Scientist: The target is a polyketide cyclase from Pseudomonadota.

Target sequence: MSTFKNLAIVAAMMFFAPMAHATEPDQLERNKSLVTAFYEKALNEKDIDGAITMMGPTYKQHNARIPDGKDGFRQFFSAFKQRYPQSHSQIVRVIAEGDLVVLHVHMVIEPGTRGTAVMDIFRVENGKLVEHWDVLQPIPEDIPHSNTMF

Starting minibinder: MLSKEELAKALEELIDKFIANDATADEFFDLEADFQEAIEEAENPEELKRMLRRLQDYYFKWKFGLPFD

Here is the predicted structure of the unmutated complex.
Amino acid sequence: MSTFKNLAIVAAMMFFAPMAHATEPDQLERNKSLVTAFYEKALNEKDIDGAITMMGPTYKQHNARIPDGKDGFRQFFSAFKQRYPQSHSQIVRVIAEGDLVVLHVHMVIEPGTRGTAVMDIFRVENGKLVEHWDVLQPIPEDIPHSNTMF
Amino acid sequence: MLSKEELAKALEELIDKFIANDATADEFFDLEADFQEAIEEAENPEELKRMLRRLQDYYFKWKFGLPFD
Repeated sequence: MSTFKNLAIVAAMMFFAPMAHATEPDQLERNKSLVTAFYEKALNEKDIDGAITMMGPTYKQHNARIPDGKDGFRQFFSAFKQRYPQSHSQIVRVIAEGDLVVLHVHMVIEPGTRGTAVMDIFRVENGKLVEHWDVLQPIPEDIPHSNTMF
Repeated sequence: MLSKEELAKALEELIDKFIANDATADEFFDLEADFQEAIEEAENPEELKRMLRRLQDYYFKWKFGLPFD
């Protein structure tokens, strides 16, 4: 009758899964939520000051045509809001790894146009946005298949 | 503060640089600030506003890789 007590030792070893995996998924989901909320606030709500409050002490810009920093972000989005107040950017999917979040975005700056496919990358540090990269491709009229770019 | 004539000349020069892919973002934001100052001081700013809109159209098309019209 004592042979079943030895199976309890094996079952206890199966519960030794490292806690690090549970913590990492929670952090990735928090980063996705932060970046998504920032993107909606900046691009769609056009609440520039609100978006800046979500940035860290610095904000490093890698787009070759946008000035660096929080000041560069404010300059760009102030002009963008003035010129394209009806633009809308739809986040199609969100990917996170480590401290990076990638947004796949359909951006339409003029309602009724085809828009632009955008890949935005953000770095998160201490629950704040601190760095940005992107690439853009205008959606062409003539596509050699019937799929969307999303 | 630049005159309307000086702003018009600077606008056409910067447009040529956007078309040639030789502009910088700093050149755009410096000239935009000059337009905003002139608009604030103008008794009749409507032509200045049209010029600023045209400048913004070139910058954003350049930034987004869209064709210039």

Colleague: The structures and binding changes here all come from computational prediction, not measurement.

Scientist: What does F18L do? Binder F18, in helix 1, makes no lasting contact with the target.

Colleague: Predicted affinity decreases, so the starting design remains the current lead. Leucine makes no lasting contact either; the larger ring may help support the binder's own fold.

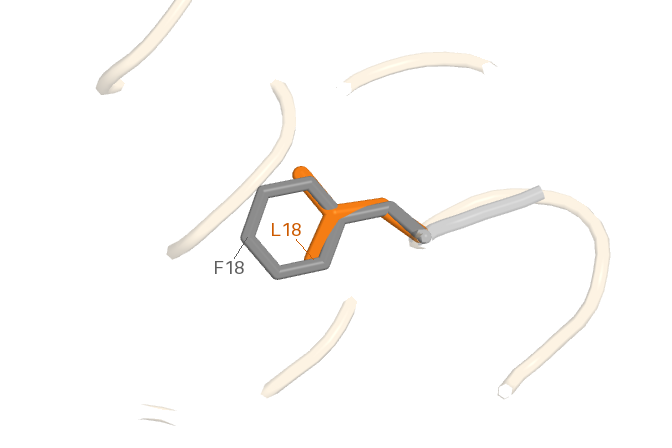
F18L, with the old side chain gray and the new one orange; target residues, blue in close-ups, are too distant to appear here. In every panel, a dashed line is a polar contact in that particular model; only those that persist from model to model count as bonds in the text.

Scientist: And W62Y+F64K, in helix 3? W62 lies against target R65 and hydrogen-bonds to it through the binder's backbone, while F64 nestles among target F80, M107, I109 and L136.

Colleague: This mutant is expected to be a much weaker binder, and it cannot be placed reliably on the target. Putting lysine's charge into a hydrophobic patch is a plausible cause, though the smaller ring at 62 may contribute.

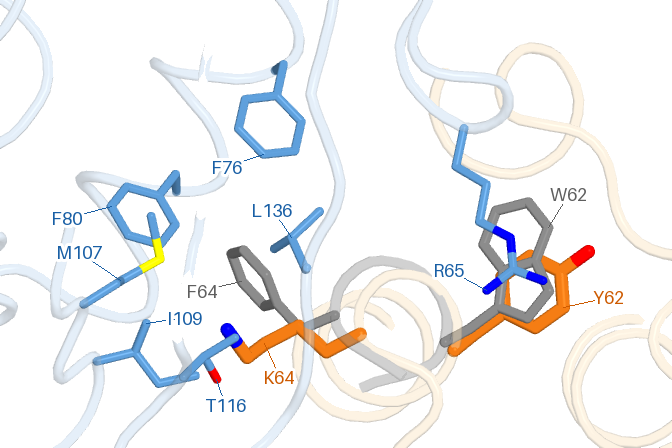
W62Y+F64K overlaid on the current lead's pose, with target R65, F80, M107, I109 and L136.

Scientist: How about A25E+F29V+L52I? In helix 2, A25 touches target R65 and P67, and F29 touches target P67, Q75 and F76. L52, in helix 3, grazes target Q82.

Colleague: Predicted affinity decreases sharply, leaving no dependable binding arrangement. Glutamate may crowd the space that alanine fits, and valine may lack the ring's reach, but their effects can't be separated.

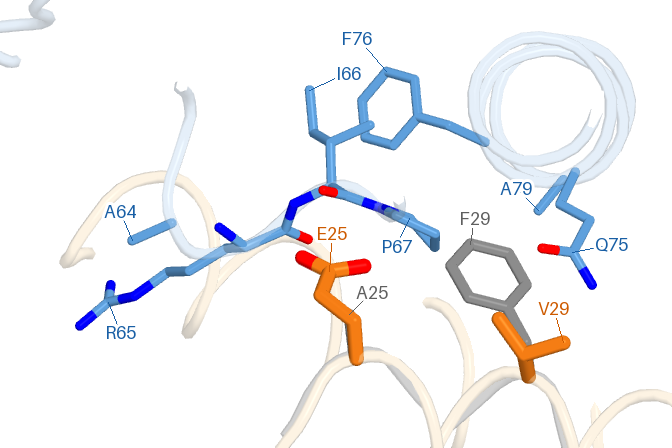
F29V and A25E overlaid on the current lead's pose, near target R65, P67, Q75 and F76.

Scientist: What about L52N alone, changing just that leucine at the edge of target Q82?

Colleague: It is predicted to be very harmful in this design, and the binder's placement becomes uncertain. Such a marginal contact doesn't explain so large an effect.

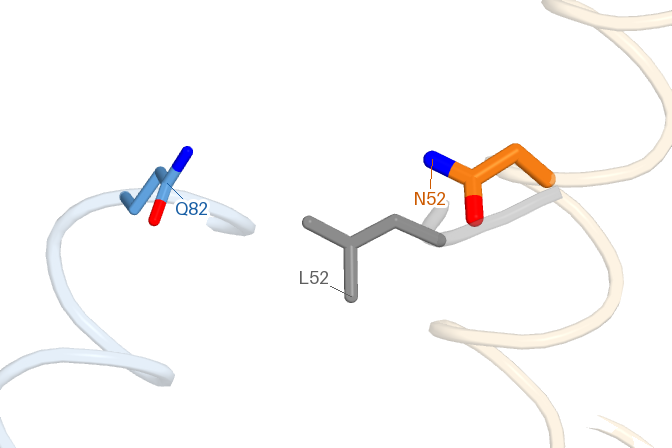
L52N beside target Q82.

Scientist: Then F29Q, replacing the ring that rests on target P67, Q75 and F76?

Colleague: Expect a far weaker binder, with no clear way to sit on the target. A flexible, polar amide probably substitutes poorly for a broad hydrophobic face against the proline and phenylalanine rings.

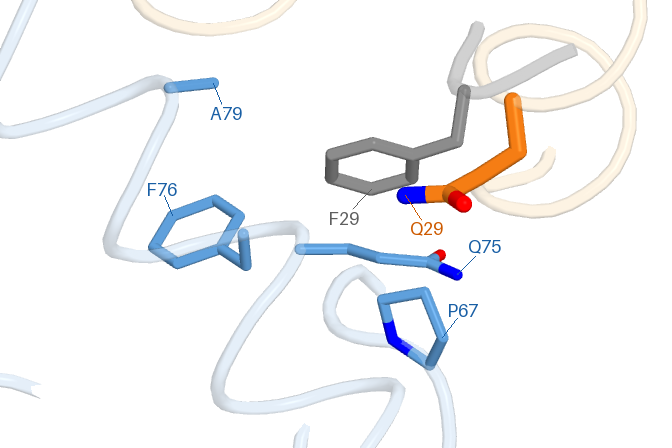
F29Q with target P67, Q75, F76 and A79.

Scientist: What happens with N21M+D26P+Y59H? Loop residue N21 hydrogen-bonds to target R65, and D26 in helix 2 has no stable partner on the target. Y59, in helix 3, hydrogen-bonds to the backbone of target R65 and touches F76.

Colleague: Predicted affinity falls steeply, and no trustworthy pose emerges. Methionine and histidine might disrupt both bonds to R65, while proline could disturb the helix. Any of them may be responsible.

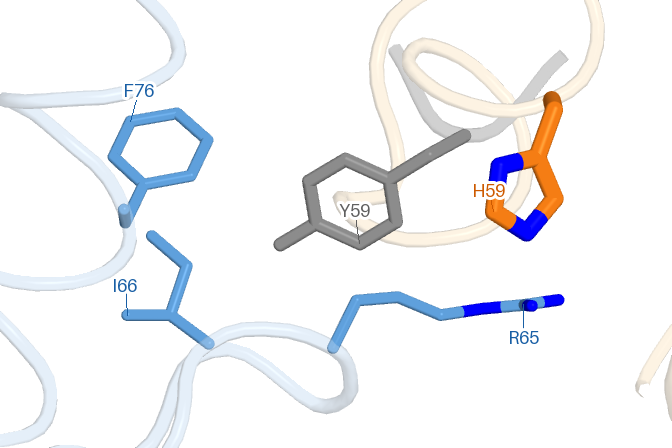
Y59H with target R65, I66 and F76.

Scientist: And Q56V+K63V, in helix 3? Q56 hydrogen-bonds to target Q82 and touches R83. K63 lies along target R65, I66 and F76 and forms a salt bridge with D134.

Colleague: Predicted affinity increases, making this the current lead. V56 keeps target R83, and V63 keeps target R65 and F76. Both polar links go, as do binder A25's contact with target R65, F28's with A79 and Q36's hydrogen bond to Q82. Compact hydrophobic side chains may cost less to bury than long polar ones, though neither valine can be credited alone.

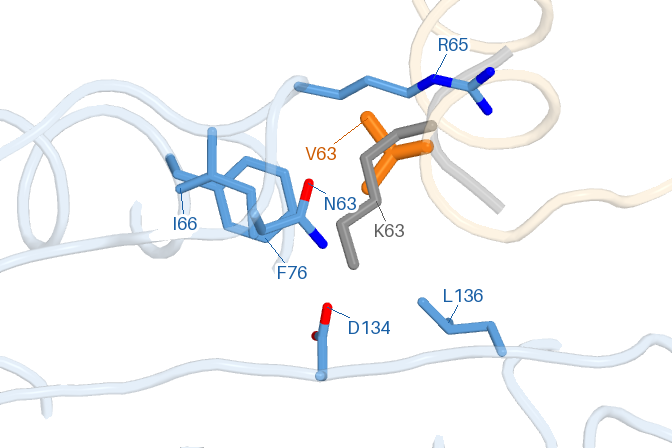
K63V among target R65, I66, F76 and D134.

Scientist: From there, what does N21G+V63H do? N21 has its hydrogen bond to target R65, and V63 sits against target R65 and F76.

Colleague: The pair is predicted to be harmful and isn't kept. Glycine loses the bond, and H63 touches target I66 and F76. Binder A25 regains target R65, and binder R53 no longer holds its charge near target R83. The missing bond or histidine's bulk may outweigh those shifts.

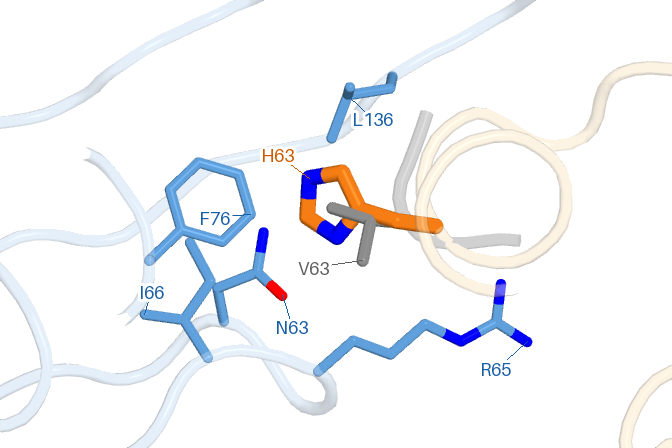
V63H near target R65, I66 and F76.

Scientist: How does F29L+V56T+D57N fare? F29 covers target P67, Q75 and F76, V56 touches target R83, and its helix 3 neighbor D57 forms a salt bridge with that arginine.

Colleague: It is expected to be a weaker binder. L29 misses target F76, T56 only brushes R83, and N57 trades the salt bridge for a hydrogen bond. Each loss could contribute.

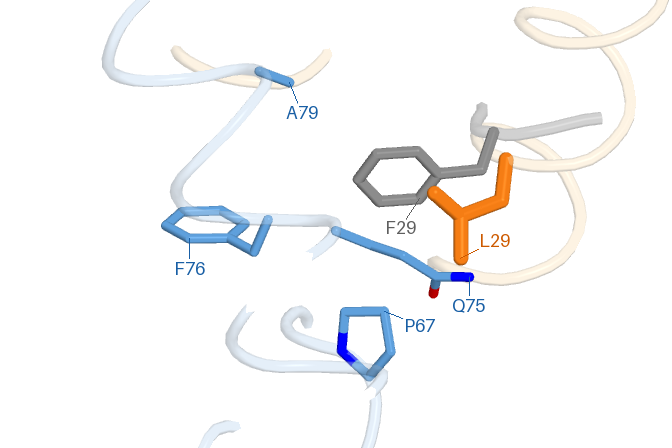
F29L with target P67, Q75, F76 and A79.

Scientist: What about F64L? In the current lead, that ring meets target F76, F80, M107, I109 and L136.

Colleague: Predicted affinity decreases. Leucine reaches only target I109, suggesting that being hydrophobic isn't enough: the side chain must also be large enough to span the patch.

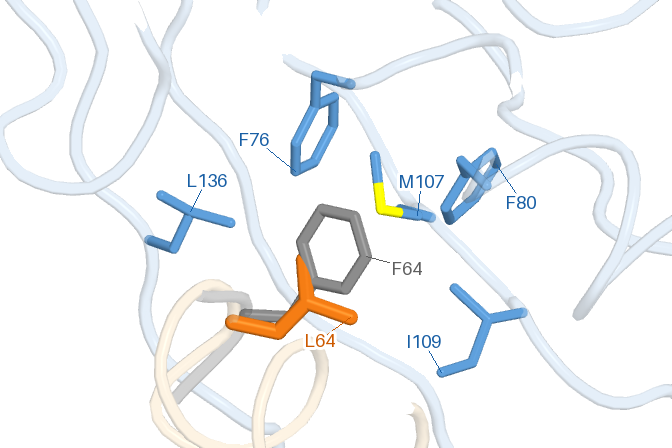
F64L among target F76, F80, M107, I109 and L136.

Scientist: And D57A+L66V? D57 pairs with target R83, and L66, in the loop after helix 3, leans on target P138.

Colleague: Together they are predicted to be very harmful. A57 just skims target R83 and Y84, and V66 leaves P138 for a faint touch on T116. Binder R53's charge is no longer close to target R83, but the lost salt bridge and loop packing probably matter more.

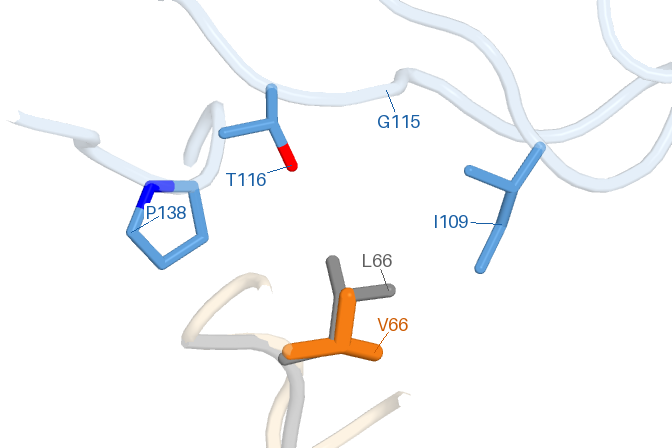
L66V with target I109, G115, T116 and P138.

Scientist: What of D57E+Y59I? D57 has that salt bridge, and Y59 contacts target F76 while bonding to the backbone of target R65.

Colleague: Predicted affinity decreases greatly. E57 preserves the salt bridge, and the like-charge pairing of binder R53 with target R83 disappears. I59 still touches F76 but has no hydroxyl for the hydrogen bond, making it the likelier, though unproven, cause.

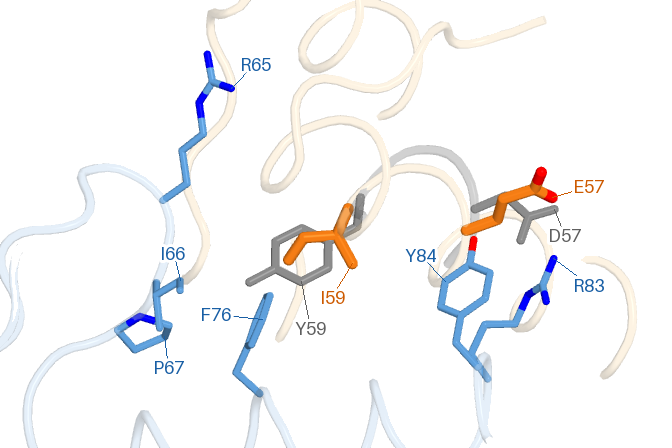
Y59I and D57E with target R65, F76 and R83.

Scientist: How about L48V+R53D+R54L, all in helix 3? Only R53 consistently meets the target, lying against R83 despite their shared positive charge.

Colleague: The set is predicted to be harmless but no improvement, so the current lead stands. None of the new residues holds a target contact. Relief from repulsion may offset lost packing, or these positions may simply matter little.

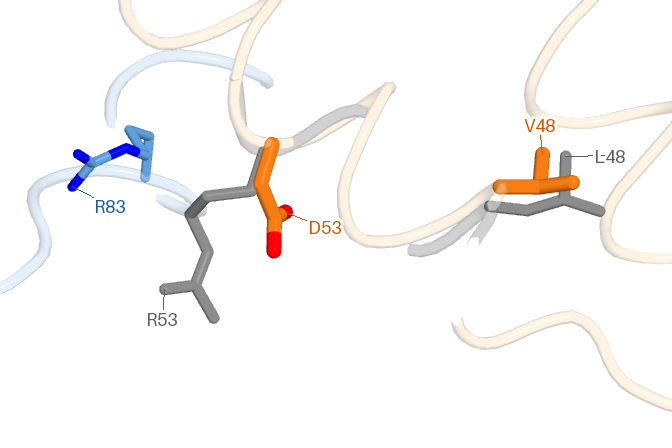
R53D and L48V, with target R83.

Scientist: What does K61A do? That helix 3 lysine has no persistent target contact.

Colleague: The mutant is expected to be a stronger binder and becomes the current lead. Alanine doesn't engage the target either, so contacts offer no explanation. Its preference for helices might steady the segment carrying binder F60 and F64.

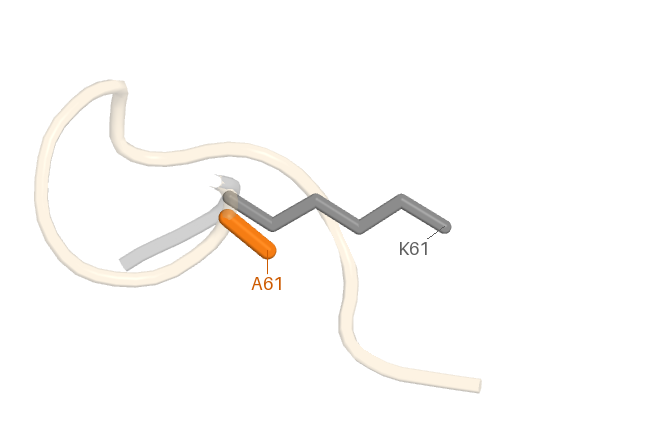
K61A, with no target residue near enough to draw.

Scientist: And F18L+A33G+L66Y? F18 in helix 1 and A33 in helix 2 lack regular target contacts, while L66 rests on target P138.

Colleague: There is a large decrease in predicted affinity. Yet Y66 hydrogen-bonds to target T113 and the backbone of I109, and touches I109 and G115. F18L is already unfavorable alone in the starting design, and glycine may loosen helix 2, so the tyrosine's own effect is unclear.

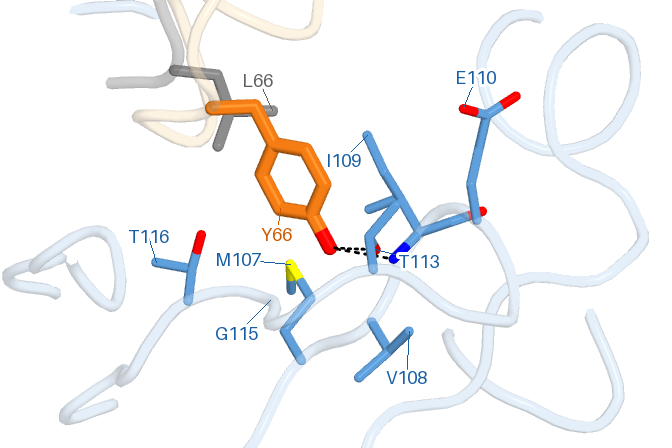
L66Y near target I109, T113 and G115.

Scientist: What happens with A25G+R53Y+D57L? A25 touches target P67, while R53 lies against target R83 and D57 pairs with its charge.

Colleague: A much weaker binder is expected, with no reliable docking position. Leucine can't form the salt bridge, and glycine removes a packing methyl group while adding flexibility. Either could matter, as could the tyrosine.

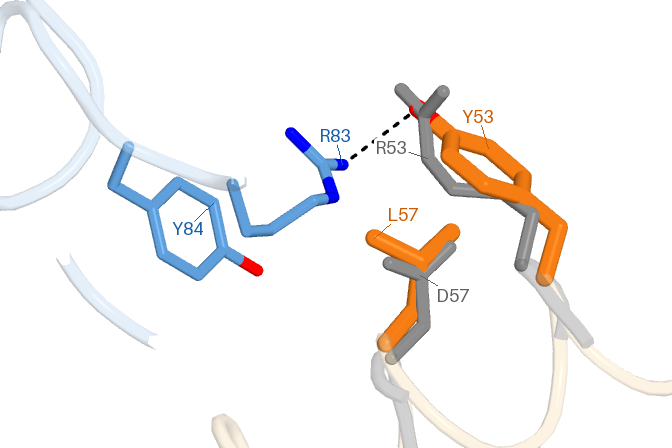
D57L and R53Y beside target R83 and Y84.

Scientist: How does A61K+V63Q do? A61 stays clear of the target, and V63 contacts target R65 and F76.

Colleague: It is predicted to be strongly harmful. Q63 keeps both partners and binder F29 picks up target F76, so the contacts don't account for it. Restoring lysine undoes an earlier gain, and a polar amide may suit position 63 less than valine does.

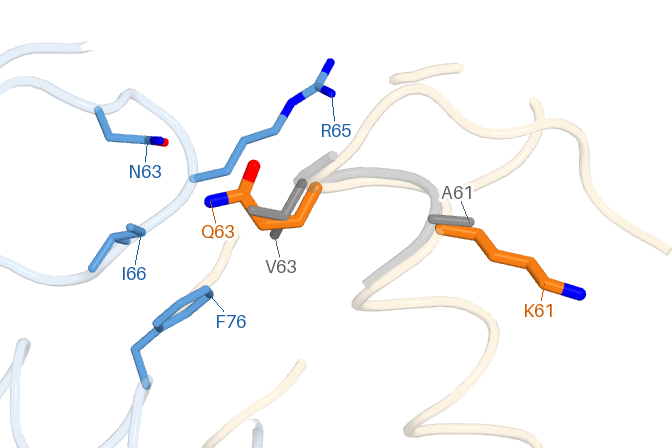
V63Q and A61K, with target N63, R65, I66 and F76.

Scientist: And W62E? The tryptophan lies against target R65, and its backbone hydrogen-bonds to that residue.

Colleague: Predicted affinity drops a long way, and the binding geometry becomes uncertain. Although glutamate could attract arginine, this site seems to prefer tryptophan's broad surface.

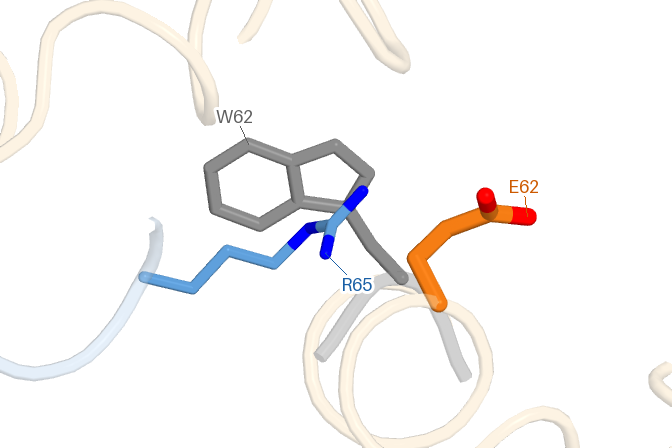
W62E beside target R65.

Scientist: What about L11S+D34A+L52N? These sit in helices 1, 2 and 3, respectively, and none maintains a target contact in the current lead.

Colleague: The combination is predicted to be helpful and is carried forward. The new residues also stay off the target, while binder F29 gains contact with target F76, perhaps through a shift in helix packing. L52N alone is predicted to be very harmful in the starting design, so its effect apparently depends on the surrounding sequence.

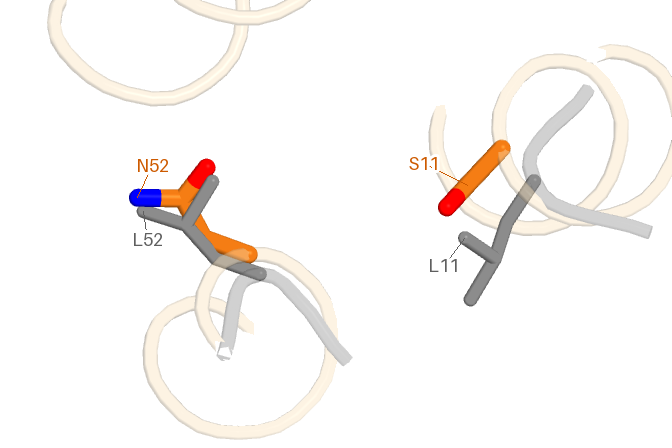
L11S and L52N, with no target residue close enough to show.

Scientist: Which design comes out best overall?

Colleague: That mutant, which carries L11S+D34A+L52N+Q56V+K61A+V63 in place of K63. It is expected to be a far stronger binder than the start, and its interface is confidently predicted.

Its sequence: MLSKEELAKASEELIDKFIANDATADEFFDLEAAFQEAIEEAENPEELKRMNRRLVDYYFAWVFGLPFD

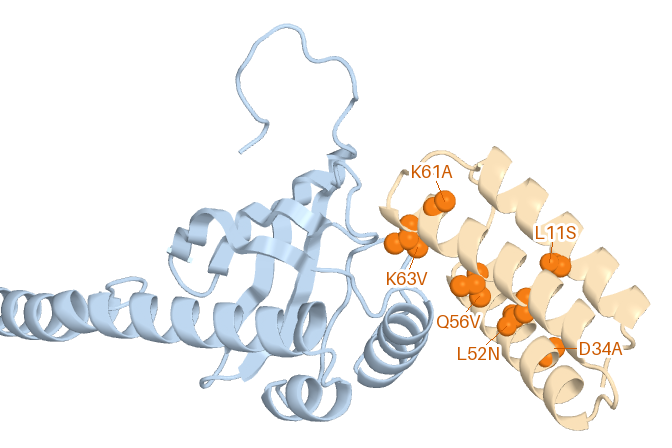
The final complex, with the target pale blue, the binder pale orange and side chains that differ from the start as orange spheres.

Scientist: So what does this target want from a binder?

Colleague: The predictions favor large aromatic side chains on its hydrophobic surface: binder F29 against target P67, Q75 and F76, and binder F64 among target F80, M107, I109 and L136. Binder F60 covers target F76, A79, F80, R83 and Y84, although no mutant tests it.

They also favor engaging the target's arginines. R65 takes hydrogen bonds from binder N21, Y59 and the backbone of W62, whose ring lies alongside it. R83 pairs with a negative charge at binder position 57. The evidence for N21, Y59 and D57 comes only from combined mutations. Around these anchors, compact nonpolar residues do well: alanine at 25 and 61, and valines together at 56 and 63.

The predictions argue against shrinking the aromatic anchors, making them polar or charged, or removing the charge at 57, and they hint against glycine in the helices. Extra polar contacts alone don't ensure higher predicted affinity, and positions away from the interface can move it either way.